# Side-chain swaps in a minibinder against prefoldin subunit 2

The starting design is a 75-residue minibinder modelled against prefoldin subunit 2 from Glomerellales. It lays one strand alongside a strand of the target, with its sheet facing the target's helices and its last helix covering the target's strands. Every structure and outcome described here is a computed prediction, and none has been measured.

Target sequence: MSSQTAAQANPRKQQELQNQYTVYKNTLQQIAQKIGDVEQEAEEHKLVLETLQPLSGDRKAFRLINGVLMEQTVQDVMPALKTNSEGLKKVLEDLVKQYKTKQDELEKWKKKHNIQVVQS

Starting design: SPELERKYAGLRFVKSNVLRDGSAVFLFQRANGELLPLLPDNKAVVRRLSAMSPEEAAAEFKRLLIAHDERERAQ

Predicted starting complex, target first:
Amino acid sequence: MSSQTAAQANPRKQQELQNQYTVYKNTLQQIAQKIGDVEQEAEEHKLVLETLQPLSGDRKAFRLINGVLMEQTVQDVMPALKTNSEGLKKVLEDLVKQYKTKQDELEKWKKKHNIQVVQS
Amino acid sequence: SPELERKYAGLRFVKSNVLRDGSAVFLFQRANGELLPLLPDNKAVVRRLSAMSPEEAAAEFKRLLIAHDERERAQ
Repeated sequence: MSSQTAAQANPRKQQELQNQYTVYKNTLQQIAQKIGDVEQEAEEHKLVLETLQPLSGDRKAFRLINGVLMEQTVQDVMPALKTNSEGLKKVLEDLVKQYKTKQDELEKWKKKHNIQVVQS
Repeated sequence: SPELERKYAGLRFVKSNVLRDGSAVFLFQRANGELLPLLPDNKAVVRRLSAMSPEEAAAEFKRLLIAHDERERAQ
């Protein structure tokens, strides 16, 4: 059990520390929600790619440009789809790094102020 | 054209994916099993298609496909 600091006995300081803790927790929850959203989006995009990937490259695919369909092939559109899928992976990696960074900041903040978590 | 209406009868929406940059792929399937990917050119179209029910999106793509085939036949 970590001991409380002298600042824990000061009501104004205790309120300031509790407010800071709440901000850390809310930020972590927001990042975690974004991670979950991106993971679901990435999985759906992966499933579309897996559906298209066994098709012959010369099968039809369509772009919609200015309200008009332009016929292309699966071979023509696959590079863009793969690039988009890799973009989601990079976004996810960045969000995981942000989460870890914020989590480390919280742990350093706890040590700096000798914090015992009051909400367990 | 009744012929084109029959060609695309039973067209259904399968799935889509919309990326953070607004690009997207919408996948449809004909009754014969043919998969038809659609890649819209801008975010406003992506939002409009995404707001549709699966049945509405399929009807819209069917309309576009019929218009496309009519243009390809007009020579």

In the binder's third strand, Pro37 and Leu39 form backbone hydrogen bonds with target Phe62, and Leu39 also pairs with target Leu64. Binder Lys15, Asn17, Leu19, Val25 and Leu27 face the target helices, and Arg20 reaches from a loop to target Val91. From the third helix, binder Phe61, Leu64, Leu65 and His68 cover a hydrophobic patch formed by target Phe62, Leu64 and Leu69. Both chains have a leucine at position 64. Each mutant is compared with the parent sequence, meaning the best design up to that point.

1. Lys15Gln/Pro37Ser changes two binder strand residues: Lys15 rests against target Val48, and Pro37 against target Leu52 and Ala61. The mutant ranks worse. Gln15 forms a hydrogen bond to target Thr51, while Ser37 keeps the backbone pairing but loses Leu52, and binder Leu38 comes away from target Phe62 and Leu64. The added polar contact probably does not repay the lost hydrophobic packing, though neither swap is tested alone.

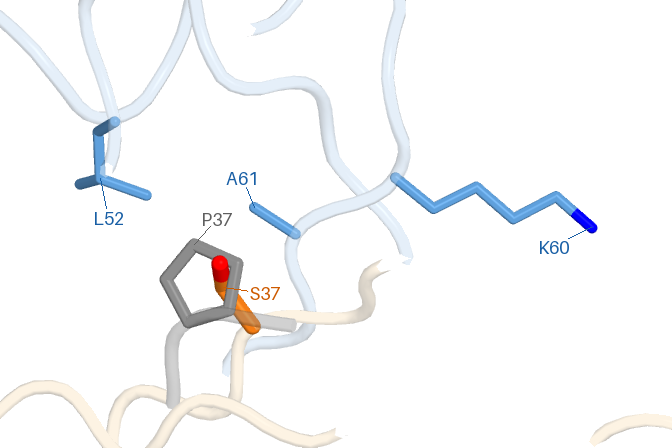
Pro37Ser near target Leu52, Lys60 and Ala61, with the old side chain in gray, the new one in orange and target residues in blue. Only one of the repeated predictions is pictured each time, with dashes for its possible hydrogen bonds; the text follows the consensus of the predictions, so the two can differ.

2. Leu39Ile/Leu64Val alters binder Leu39, whose side chain meets target Val77, and binder Leu64, which touches target Leu64 and Leu69. The pair is computed to be unfavorable. Ile39 preserves the contacts of leucine, but Val64 reaches only Leu69, and binder His68 loses target Phe62. Valine is shorter than leucine and less suited to a helix, so thinner coverage of the patch is a plausible cause.

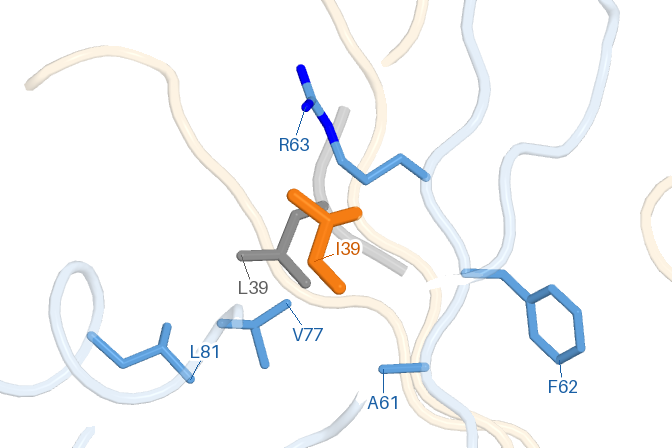
Leu39Ile among target Ala61, Phe62, Arg63, Val77 and Leu81.

3. Glu34Asp/Leu64Met shortens a third-strand residue that only grazes target Lys60 and replaces the binder leucine lying over target Leu64 and Leu69. By the score, the mutant is about level with the parent sequence, which is retained. Asp34 forms a salt bridge with target Arg59, and Met64 touches both target leucines. Flexible methionine seems an adequate substitute, and the new charge pair brings no evident benefit in this combination.

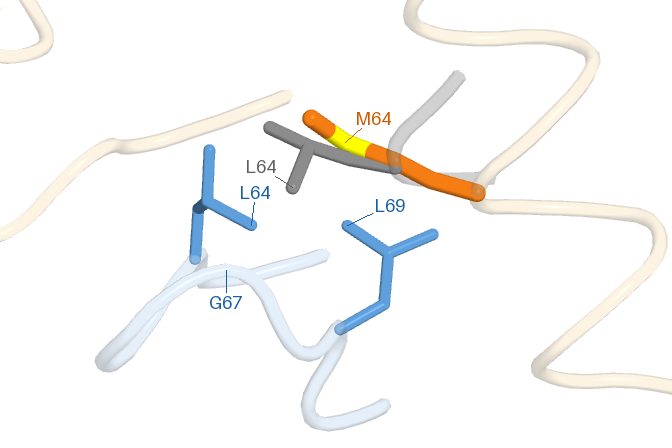
Binder Leu64Met beside target Leu64, Gly67 and Leu69.

4. Phe61Trp/Leu64Phe enlarges two residues of the binder's third helix, the first touching target Phe62 and Leu69, the second target Leu64 and Leu69. This mutant is expected to be a weaker binder. Trp61 exchanges Phe62 for target Leu64, Phe64 loses Leu69, and binder Leu38 no longer meets target Leu64. Two larger rings a helical turn apart may crowd each other and disturb the fit.

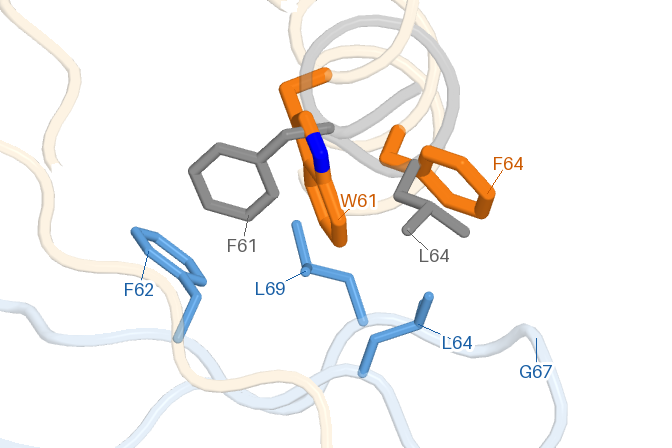
Binder Phe61Trp/Leu64Phe with target Phe62, Leu64, Gly67 and Leu69.

5. Pro40Trp/Leu65Lys replaces binder Pro40, a third-strand residue at the fringe of target Leu64, and binder Leu65, which sits against target Phe62 and Leu69. The mutant ranks far worse. No reliable bound arrangement is predicted, so its contacts cannot be described. Burying a charged lysine in the hydrophobic patch is a likely cost, but the bulky tryptophan may also contribute.

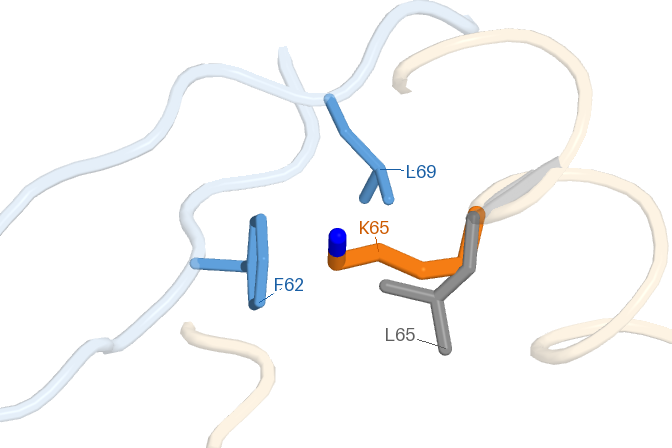
Leu65Lys, overlaid on the pose of the parent sequence, with target Phe62 and Leu69.

6. Pro40Met changes only the binder proline that skirts target Leu64. The swap is computed to be favorable, and the mutant becomes the parent sequence. Met40 now lies against that leucine. Elsewhere, binder Leu19 gains target Leu81, binder Arg20 gains a salt bridge to target Glu41 and a backbone hydrogen bond to target Asn84, and binder Asp41 loses target Ile65. Methionine may help through its hydrophobic reach, or by freeing the strand from the backbone constraint of proline.

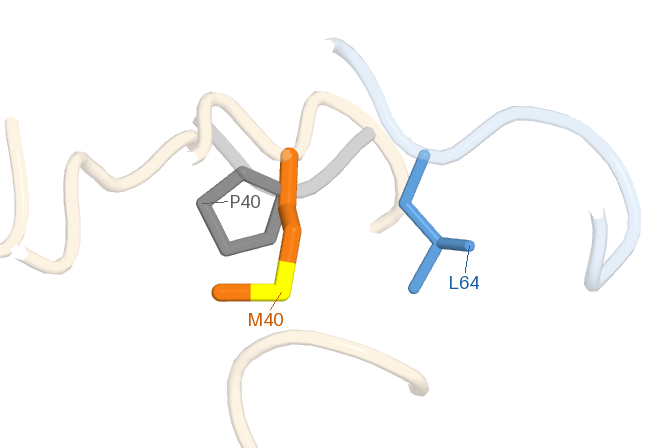
Pro40Met next to target Leu64.

7. Asn17Ser/Pro37Trp alters binder Asn17, hydrogen-bonded to target His45, and binder Pro37, seated against target Leu52 and Ala61. The result is far inferior by the score. Ser17 touches target Val48 instead, and Trp37 keeps the contacts of proline while adding target Thr51 and Val74. However, binder Lys15 loses Val48 and binder Leu27 loses Thr51. The large ring may wedge the sheet away from the target helix, with the lost His45 bond a possible further cost.

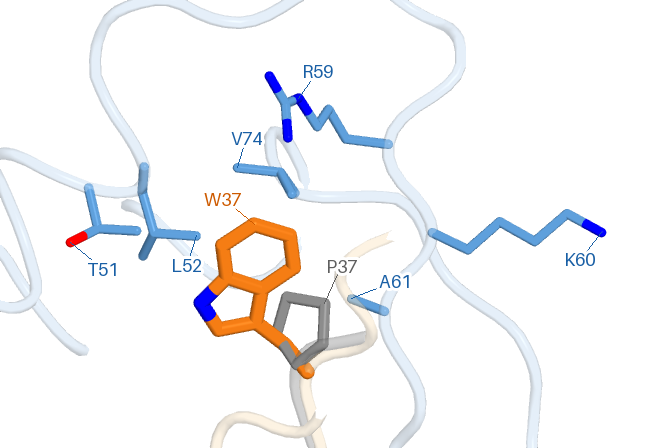
Pro37Trp among target Thr51, Leu52, Ala61 and Val74.

8. Arg20Ser trims the binder loop residue that pairs with target Glu41, touches target Leu88 and makes a backbone hydrogen bond to target Asn84. A weaker binder is expected. Ser20 has only a backbone hydrogen bond to Glu41, and binder Asn17 loses its hydrogen bond to target His45. Serine apparently offers neither the charge nor the long carbon chain with which arginine engages these helices.

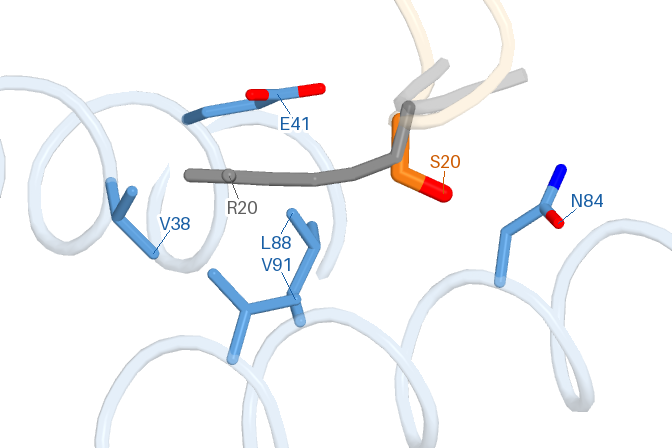
Arg20Ser with target Glu41, Asn84, Leu88 and Val91.

9. His68Thr/Arg71Tyr changes the binder's third helix, where His68 touches target Phe62 and Leu69 and hydrogen-bonds to target Glu71, and Arg71 bonds to the backbone of Leu69. This mutant ranks worse. Thr68 retains only Leu69, Tyr71 finds no lasting partner, and contacts shift along the binder's sheet. Losing the hydrogen bonds at the rim of the patch probably matters, although the two swaps cannot be separated.

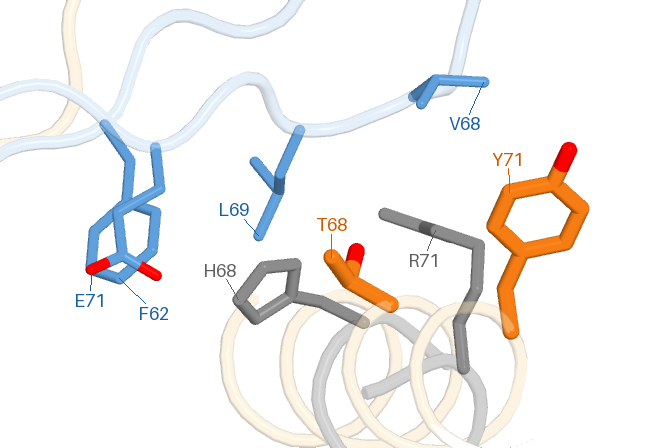
His68Thr/Arg71Tyr near target Phe62, Val68, Leu69 and Glu71.

10. Arg20Ile/Leu49Phe replaces the binder arginine that engages target Glu41, Asn84 and Leu88, along with a second-helix leucine that has no consistent target contact. The mutant is superior by the score, and both swaps are carried forward. Ile20 gives up the salt bridge, keeps the backbone bond to Asn84 and lies against target Gly87 and Leu88. Phe49 reaches target Leu64, while binder Met40 loses that residue and binder Asn17 loses target His45. Either new hydrophobic contact could explain the gain, and the salt bridge appears dispensable.

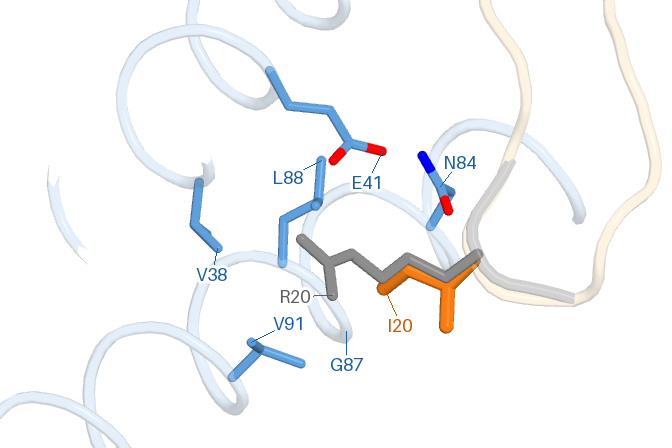
Arg20Ile with target Glu41, Asn84, Gly87, Leu88 and Val91.

11. Ile20Leu/Val25Ile reshapes the binder loop residue on target Gly87 and Leu88 and lengthens a second-strand residue that touches target Leu81. Expected to be a stronger binder, this mutant becomes the parent sequence. Leu20 has the same partners as isoleucine, whereas Ile25 spans target Val48 and Leu81. Its extra carbon plausibly fills space between the target helices, though a contribution from Leu20 is not excluded.

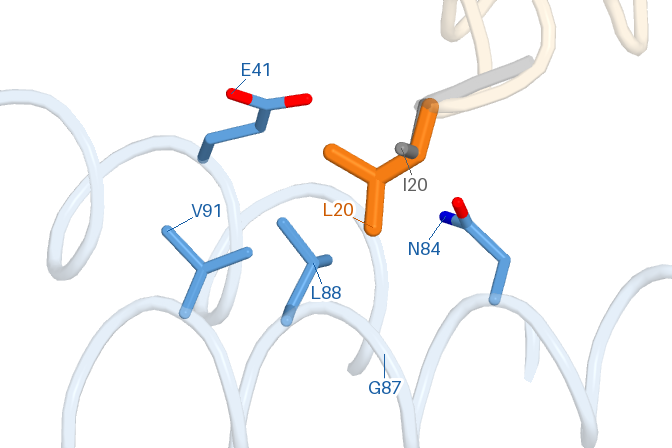
Ile20Leu beside target Asn84, Gly87, Leu88 and Val91.

12. Phe61His/Leu64Phe returns to binder Phe61, on target Phe62 and Leu69, and binder Leu64, on target Leu64 and Leu69. The mutant ranks about the same and is not carried forward. His61 loses Phe62, while Phe64 keeps both leucines and adds target Gly67, so a loss and a gain may cancel. Comparison with mutant 4 suggests that phenylalanine fits at binder position 64 more readily when its neighbor at 61 is smaller than tryptophan.

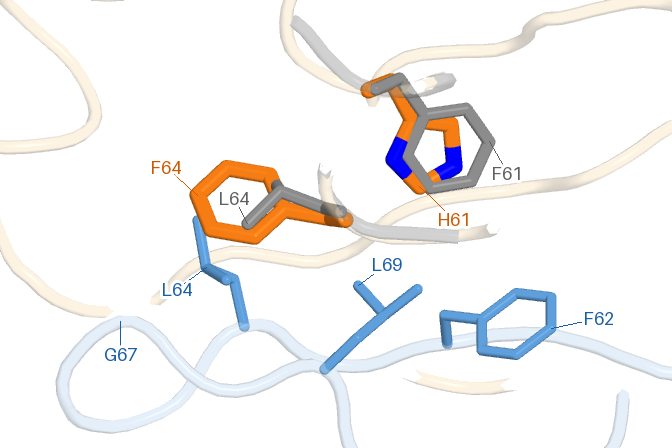
Binder Phe61His/Leu64Phe with target Phe62, Leu64, Gly67 and Leu69.

13. Leu20Met/Asp41Glu changes two binder loop residues: Leu20 on target Gly87 and Leu88, and Asp41, now in a salt bridge with target Arg63. The effect is computed to be roughly neutral, and the parent sequence stands. Both new residues keep these interactions, and binder Met40 regains target Leu64. Each site seems to tolerate a longer side chain of the same chemical class.

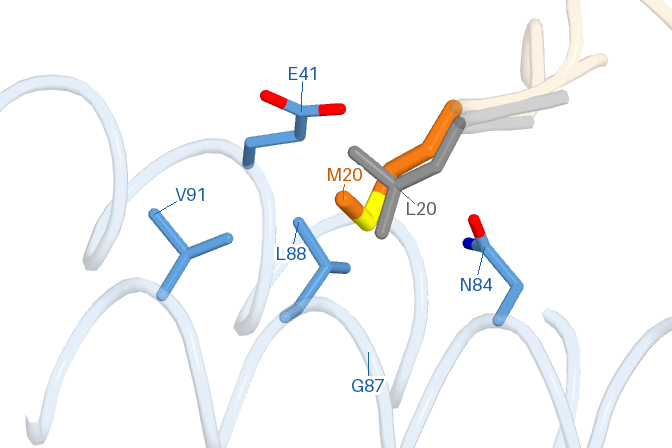
Leu20Met beside target Asn84, Gly87, Leu88 and Val91.

14. Val45Phe/Arg71Lys alters two peripheral binder residues, Val45 in the second helix near target Leu64, and Arg71, now only brushing target Val68 and Leu69. Predicted binding is essentially unchanged, and neither swap is kept. Phe45 meets target Leu64, Asn66 and Gly67, binder Met40 again touches target Leu64, and Lys71 stays marginal. The added contacts do not explain the flat result.

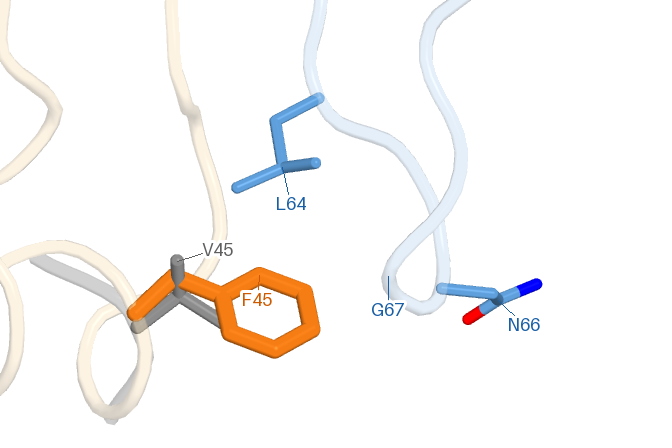
Val45Phe near target Leu64, Asn66 and Gly67.

15. Leu19Val shortens a residue in the binder's first strand that lies against target Leu81 and Asn84. The mutant is inferior by the score. Val19 keeps Asn84 and picks up target His45 and Leu88, but it loses Leu81, and binder Leu20 loses its backbone hydrogen bond to Asn84. The length of leucine probably serves both to reach Leu81 and to position the adjoining loop.

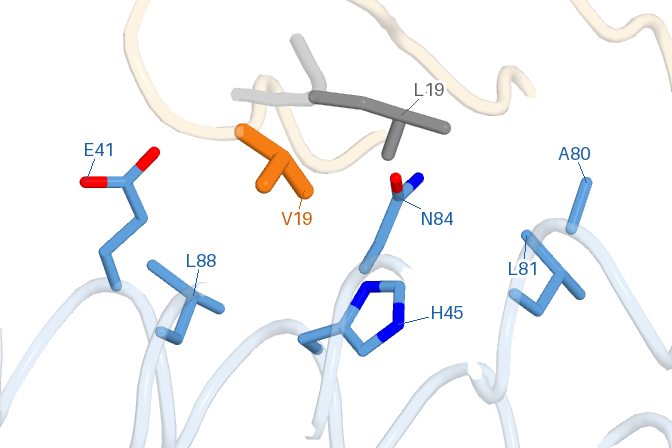
Leu19Val among target His45, Leu81, Asn84 and Leu88.

16. Ile25Asn puts a polar side chain at the binder position spanning target Val48 and Leu81. The swap is computed to be unfavorable. Asn25 touches only Leu81, and neighboring binder Leu27 loses target Thr51 and Leu52. An amide is costly to bury without a hydrogen-bond partner, and here it appears to loosen the adjacent packing as well.

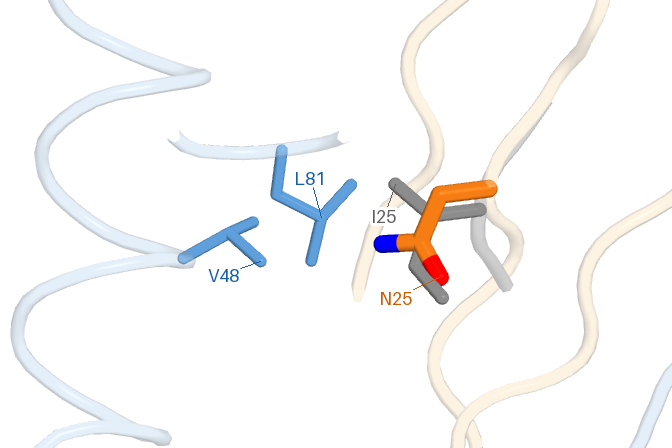
Ile25Asn with target Val48 and Leu81.

17. Leu19Asp/Val45Glu introduces acids at binder Leu19, which touches target Leu81 and Asn84, and binder Val45, at the edge of target Leu64. A far weaker binder is expected. Asp19 hydrogen-bonds to Asn84 but loses Leu81, and Glu45 lies against target Leu64. Binder Leu20 loses its Asn84 bond and target Gly87, and binder Leu38 loses target Arg63. The losses around position 19 resemble those of mutant 15, probably compounded by placing charges beside hydrophobic surfaces.

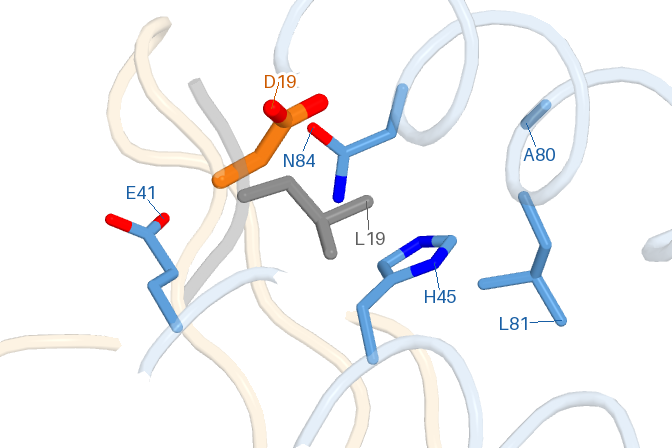
Leu19Asp among target Glu41, His45, Ala80, Leu81 and Asn84.

The best design overall is mutant 11, which differs from the start by Arg20Leu/Val25Ile/Pro40Met/Leu49Phe. It ranks far better than the starting design, and its interface is predicted with confidence.

Final design: SPELERKYAGLRFVKSNVLLDGSAIFLFQRANGELLPLLMDNKAVVRRFSAMSPEEAAAEFKRLLIAHDERERAQ

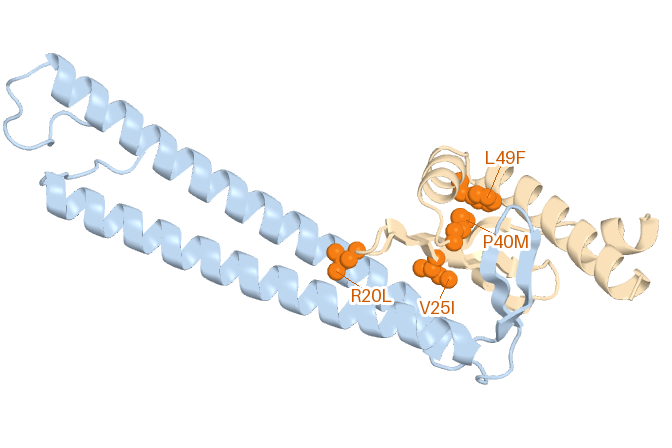
The final complex, with the target in pale blue, the binder in pale orange and the side chains that differ from the start as orange spheres.

Against this target, the predictions favor a paired strand with hydrophobic packing on both sides. Binder Pro37 and Leu39 supply the backbone pairing with target Phe62 and Leu64, and methionine is preferred to proline at binder position 40. Toward the target helices, the favored binder residues are leucine at 19 to reach target Leu81, isoleucine at 25 to span target Val48 and Leu81, and a sizeable nonpolar residue such as leucine or methionine at 20. Over the target's strand patch, the best design keeps binder Phe61, Leu64 and Leu65 and adds Phe49, with methionine tolerated at 64. At the rim, binder His68 and Asp41 provide polar partners for target Glu71 and Arg63.

The predictions disfavor valine at binder position 19, serine at 20 and asparagine at 25. With less certainty, because the swaps come in pairs, they also disfavor charges at 19, 45 or 65, serine or tryptophan at 37, shorter side chains at 64 or 68, and enlarging 61 and 64 together. Extra contacts at the periphery bring no evident gain, so the priority is hydrophobic side chains sized to fill their sites without displacing their neighbors.